# Reading a nanobody interface on a tRNA deaminase

An arginine on a loop of the bacterial tRNA-specific adenosine deaminase stands out in this binding site: the starting nanobody meets it with both acidic side chains and backbone. What does the surface around it ask of a binder?

Target: MTAAVDTDQDAHWMRQAIAAARDAEARGEIPVGTCIVSGDTLLAVAGNRTRTDIDPTAHAEMVALREAAHKIGNYRLPHVVVYSTIEPCAMCAGGLVQARVRRLVYGAPDERAGAVESRFRICDTDFLNHRIIVTAGVLEEDCRKLMQQFFRERRGADERMKAEG

Starting nanobody: EVQLVESGGGLVQPGGSLRLSCAASGFTVSDYSFGWFRQAPGQEREFVAAILKGDDLTDYSDSAEGRFTISRDNAKNTVYLQMNSLKPEDTGVYFCARFDGRVLTLRYAVWGQGTQVTVSS

Computed backbone of the complex, before any changes:
Amino acid sequence: MTAAVDTDQDAHWMRQAIAAARDAEARGEIPVGTCIVSGDTLLAVAGNRTRTDIDPTAHAEMVALREAAHKIGNYRLPHVVVYSTIEPCAMCAGGLVQARVRRLVYGAPDERAGAVESRFRICDTDFLNHRIIVTAGVLEEDCRKLMQQFFRERRGADERMKAEG
Amino acid sequence: EVQLVESGGGLVQPGGSLRLSCAASGFTVSDYSFGWFRQAPGQEREFVAAILKGDDLTDYSDSAEGRFTISRDNAKNTVYLQMNSLKPEDTGVYFCARFDGRVLTLRYAVWGQGTQVTVSS
Repeated sequence: MTAAVDTDQDAHWMRQAIAAARDAEARGEIPVGTCIVSGDTLLAVAGNRTRTDIDPTAHAEMVALREAAHKIGNYRLPHVVVYSTIEPCAMCAGGLVQARVRRLVYGAPDERAGAVESRFRICDTDFLNHRIIVTAGVLEEDCRKLMQQFFRERRGADERMKAEG
Repeated sequence: EVQLVESGGGLVQPGGSLRLSCAASGFTVSDYSFGWFRQAPGQEREFVAAILKGDDLTDYSDSAEGRFTISRDNAKNTVYLQMNSLKPEDTGVYFCARFDGRVLTLRYAVWGQGTQVTVSS
């Protein structure tokens, strides 16, 4: 399949991450998606898999990092850009630094647990051996709606349980 | 009255060079991070280059790497984008953007009005 050349690359790749987030939600996962790119080449696309794999570390970013590393044959990914629908948590931000990722692009902030800007500065600290250039807010509203809809449905179910109990 | 005014765009042949300027008024460029973005009609703005406050750490998109250089001149209160080896796919409106922090948060960026770059084959 060959599509027309797409000159708006950040939004294009974030849409791939969004699609992975929706796939994850359809499997009962939290709707977080990540894709990893080198130049024009898609190396990995993943959604959250913590419930699917029974693995507390299987966030979309970590699953995608492992896939990309295997594809390249190297545990360091110094020329990749990572697209995530939500600001990475502390585990995932640390994973990105360990992988020597060049650039991170995320959609929506995670004000509760985000470790790139919201709660920590893991990708940009002089205490570590690598810094990542970060762009925030690509397709932010679309990415935010994924999480908002997910939590709204959970709050609605919780309120019905309370009313019955 | 914070303003960014881009200039230096124009029509150029493939392989040519241009230097874009982003003149700042109402604030001091050394206190902020900056990015250059470009946009084709009907698309979102695409990242081209960044220079971060504090240490002037820079980065570039894959398409810009090796061909473009972002810099700032604090005495002139201006940010530049030197563009070499231009290609038709570099055609677009180029915007400079100011960011308060080292994360380039697009929602809160301050944008210039843009300058047109056209690379015709």

Every structure and outcome here is computed rather than measured. Numbering runs sequentially along each chain, not by an antibody scheme.

That arginine is target R102, met by binder D59, Y60 and D62. The binder's CDR2 loop covers target I133, while its CDR3 loop pairs with the target strand from V134 to A136. Each design mutates the incumbent, the best nanobody so far.

## 1. L52Q

What happens when L52Q puts a polar amide into CDR2?

Prediction: The design underperforms the incumbent in silico. Glutamine rests against target I133 as leucine does, but binder Y60 loses its backbone hydrogen bond to target R102. An amide may be a poorer partner for the nonpolar isoleucine in this setting.

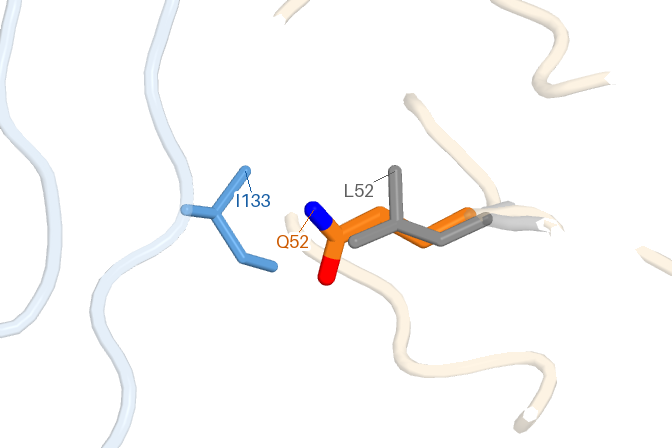
L52Q beside target I133, with the old side chain gray, the new one orange and target residues blue. Each close-up shows one of several predicted models, with close polar atoms joined by dashes; the text follows the consensus of the predictions, so the two can differ.

## 2. V103D

How does CDR3 respond to the negative charge of V103D?

Prediction: It underperforms by a wide margin in silico. Valine lies against target E117 and V134, whereas the aspartate variant cannot be placed reliably. Replacing nonpolar packing with an acid beside a glutamate is probably costly.

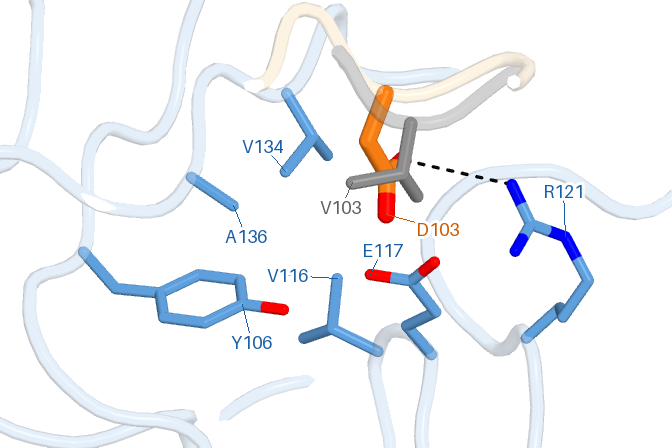
V103D with target residues including E117, R121 and V134.

## 3. V103W

And a large aromatic at the same position, V103W?

Prediction: This design also greatly underperforms in silico. Valine's fit against target E117 and V134 gives way to an uncertain binding mode. Tryptophan may simply be too large.

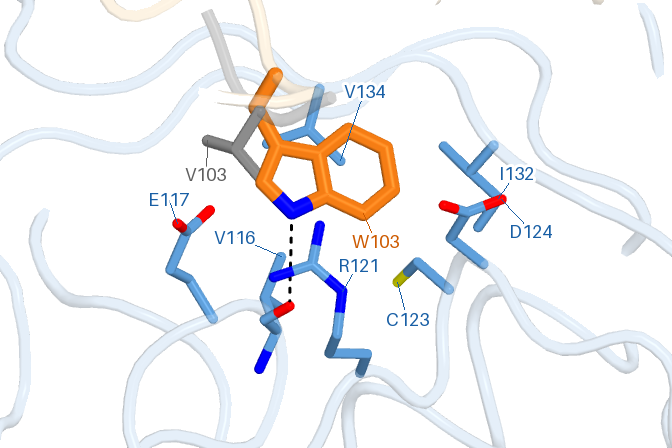
V103W with target residues including E117, D124 and V134.

## 4. T105Y

What does an aromatic ring do farther along CDR3, with T105Y?

Prediction: The design outperforms the incumbent in silico. Threonine touches only target A136. Tyrosine keeps that contact, extends over target G137 and hydrogen-bonds to E140, suggesting that a broad ring with a polar tip suits the end of this strand. T105Y is carried forward.

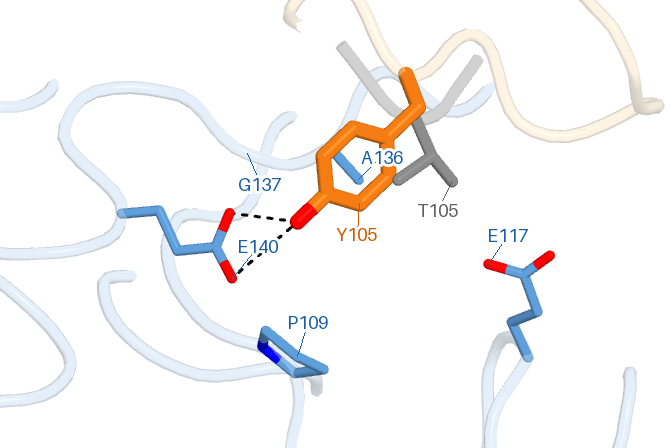
T105Y with target residues including A136, G137 and E140.

## 5. R107K

Does it matter if R107K exchanges one positive CDR3 side chain for another?

Prediction: In silico, lysine outperforms arginine. Arginine forms a salt bridge with target E140, which lysine only grazes, so these contacts do not explain the gain. The incumbent becomes T105Y/R107K.

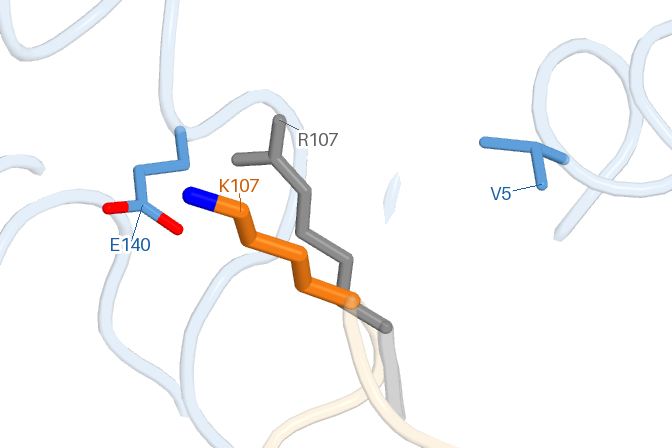
R107K with target V5 and E140.

## 6. L104Q

What follows when L104Q makes a CDR3 leucine polar?

Prediction: The design underperforms heavily in silico. Backbone hydrogen bonds to target V134 and A136 persist, and glutamine adds packing and a hydrogen bond with T135. Elsewhere, binder E44 leaves target H12, and binder R45 loses its salt bridge to target D8. These framework losses may outweigh the local gain.

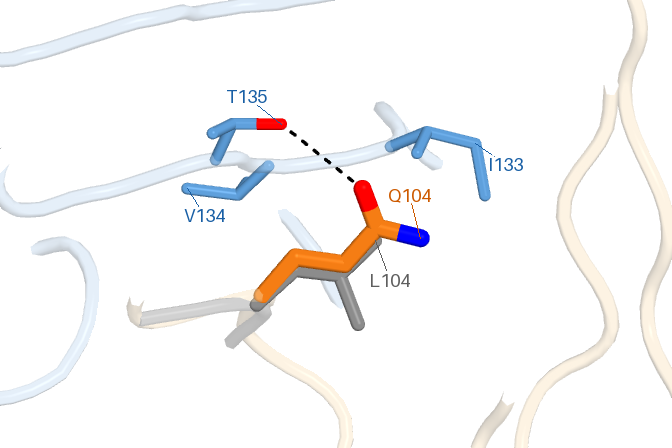
L104Q with target I133, V134 and T135.

## 7. Y105N

How does a smaller polar residue fare in CDR3, with Y105N?

Prediction: Asparagine underperforms sharply in silico. In the incumbent's model, Y105 hydrogen-bonds to target Y106 and E117 and lies against E117 and A136. Asparagine retains only A136, probably for lack of reach. Binder E44 and R45 also lose contacts with target T7, H12 and D8.

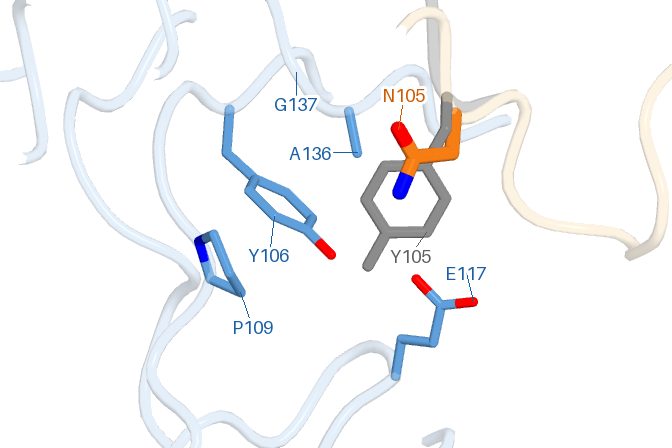
Y105N with target residues including Y106, E117 and A136.

## 8. L52Q

What does the CDR2 mutation L52Q do on the T105Y/R107K background?

Prediction: It underperforms in silico, this time by a large margin. Either side chain touches target I133, but binder D62 moves from target H79 to the backbone of G39, and binder R45 parts from target D8. The cost seems to extend beyond the mutated position.

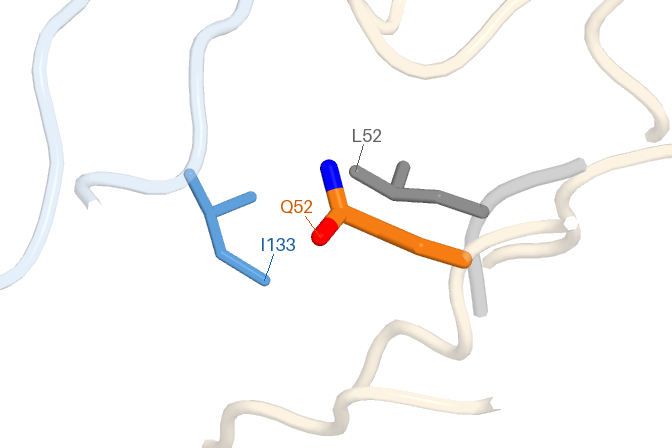
L52Q beside target I133.

## 9. D55S/L104I

What if D55S/L104I removes a CDR2 charge and rebranches a CDR3 side chain?

Prediction: The pair strongly underperforms in silico. Serine gives up aspartate's salt bridge to target R131. Isoleucine preserves the backbone pairing and adds contact with target T135. The nanobody shifts, taking its E44 off target T7, Q9 and H12 and near the like-charged D8. Neither mutation can be blamed alone.

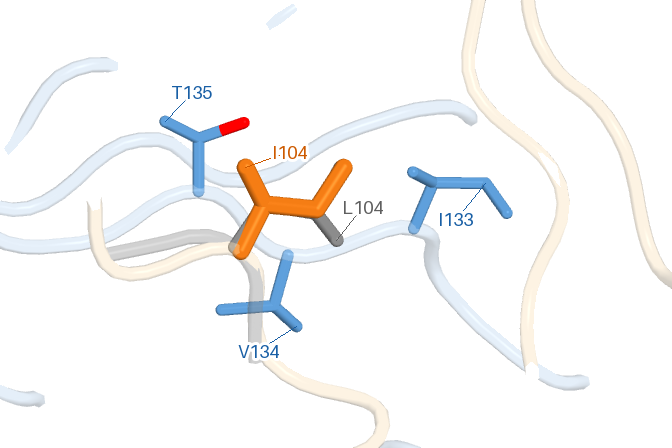
L104I with target I133, V134 and T135.

## 10. Y105E/K107S

How does a more acidic CDR3, Y105E/K107S, compare?

Prediction: In silico, it underperforms severely. Tyrosine's contacts with target Y106, E117 and A136 and lysine's faint touch on E140 give way to no dependable arrangement. Repulsion from target E117 and E140 is plausible, as is a cost from losing the ring.

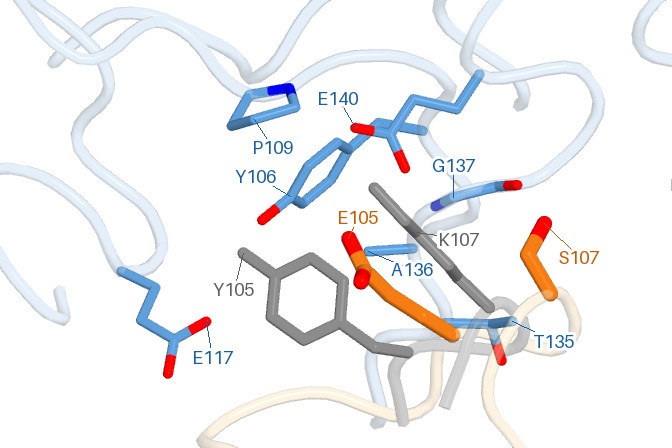
Y105E/K107S laid onto the earlier design's pose, with target residues including Y106, E117 and E140.

## 11. L52Q/L57F

What comes of changing two CDR2 leucines together, L52Q/L57F?

Prediction: This combination outperforms the incumbent in silico. The incumbent's L57 rests on target R131, while phenylalanine spans R131 and I133. Position 52 stays against target I133, and binder A50 joins it. Because L52Q alone underperforms on this background, the gain points to F57, whose flat ring probably covers the patch better. Both mutations are carried forward.

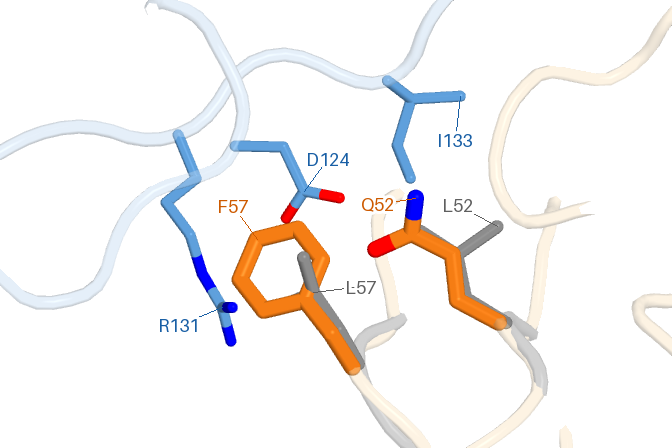
L52Q/L57F with target D124, R131 and I133.

## 12. A109S

What difference does one added hydroxyl make, with A109S in CDR3?

Prediction: The design underperforms by a long way in silico. Alanine has no lasting contact with the target, yet the serine variant cannot be positioned with confidence. The contacts offer no explanation.

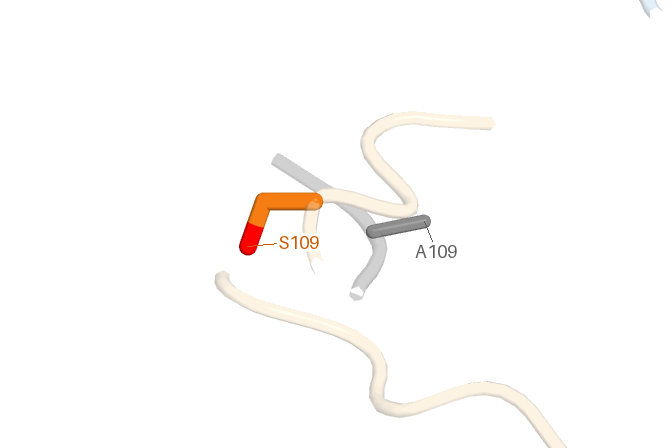
A109S laid onto the earlier design's pose, with no target residue close enough to draw.

## 13. D55I/R102K

What happens when D55I/R102K changes charged binder residues in CDR2 and CDR3?

Prediction: The result greatly underperforms in silico. Binder D55 sits near the like-charged target D126 but bridges to R131, whereas isoleucine finds no steady partner. At binder position 102, lysine pairs with target D126 in place of arginine's partner, D124. Binder Q52 also loses target I133, and binder Y105 loses E140, its partner in this incumbent. The original charge pairs may help align both loops, though the mutations' effects are not separated.

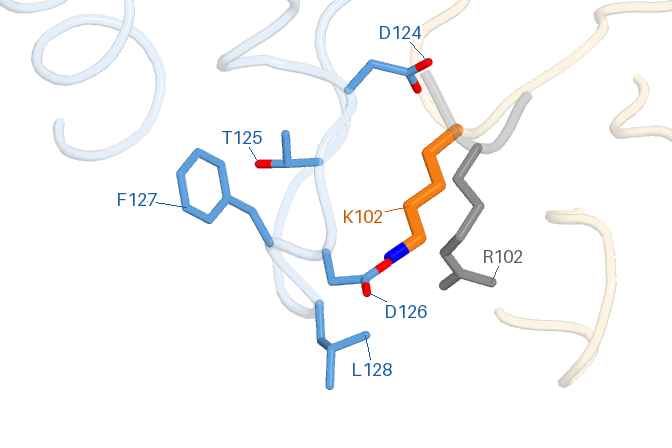
R102K, with the old binder laid onto the new pose and target residues including D124 and D126.

## 14. D55E/L104V

How about conservative mutations in CDR2 and CDR3, D55E/L104V?

Prediction: Together they underperform markedly in silico. The incumbent has D55 bridging to target R131 and L104 paired with the target strand, but the variant yields no trustworthy pose. Side-chain length may matter at either position or both.

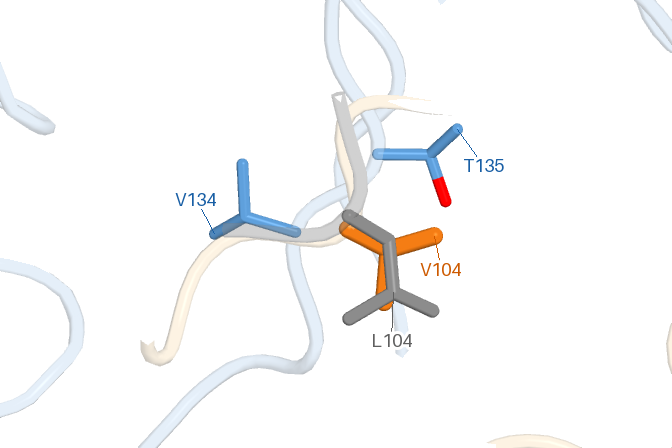
L104V with target V134 and T135.

## 15. R102P/V103Y

What do proline and tyrosine bring to the binder's CDR3, in R102P/V103Y?

Prediction: The design underperforms drastically in silico, with no reliable placement. Proline removes the charge that pairs with target D124 and constrains the backbone. Tyrosine adds bulk where valine meets target E117 and V134. Either could be responsible.

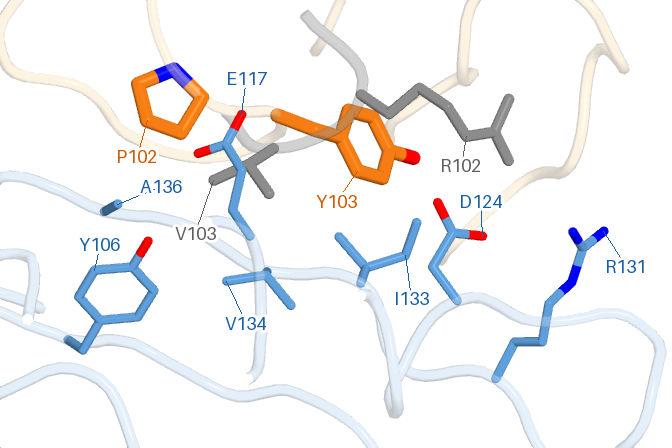
R102P/V103Y laid onto the earlier design's pose, with target residues including E117, D124 and V134.

## What this target wants

The best is design 11, carrying L52Q/L57F/T105Y/R107K. It far outperforms the start in silico, with a confidently predicted interface.

Final nanobody: EVQLVESGGGLVQPGGSLRLSCAASGFTVSDYSFGWFRQAPGQEREFVAAIQKGDDFTDYSDSAEGRFTISRDNAKNTVYLQMNSLKPEDTGVYFCARFDGRVLYLKYAVWGQGTQVTVSS

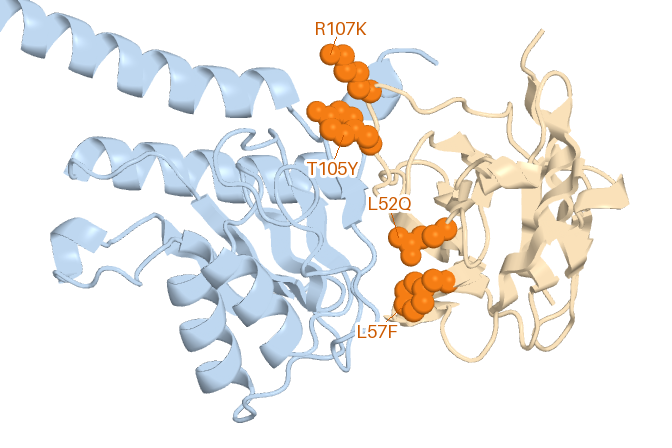
The final complex, target pale blue and binder pale orange, with side chains that differ from the start as orange spheres.

The predictions favor a CDR3 whose L104 and L106 backbones pair with the target strand at V134 and A136. Around that pairing, they prefer compact, nonpolar valine at binder position 103, leucine at 104 and tyrosine's long reach at 105. They also favor lysine over arginine at 107 and alanine over serine at 109, for unclear reasons.

In CDR2, they favor an aromatic F57 over target R131 and I133, and accept Q52 only in its company. The best model keeps binder D55 paired with target R131 and binder R102 with target D124, although neither is mutated alone. It also sets binder D59, D62 and E65 around target R102, and binder E44 and R45 against the target's N-terminal segment, all positions untested by mutation.

The predictions argue against acid or bulk at binder position 103, giving up the ring at 105, and gaining a local contact at the expense of framework contacts elsewhere.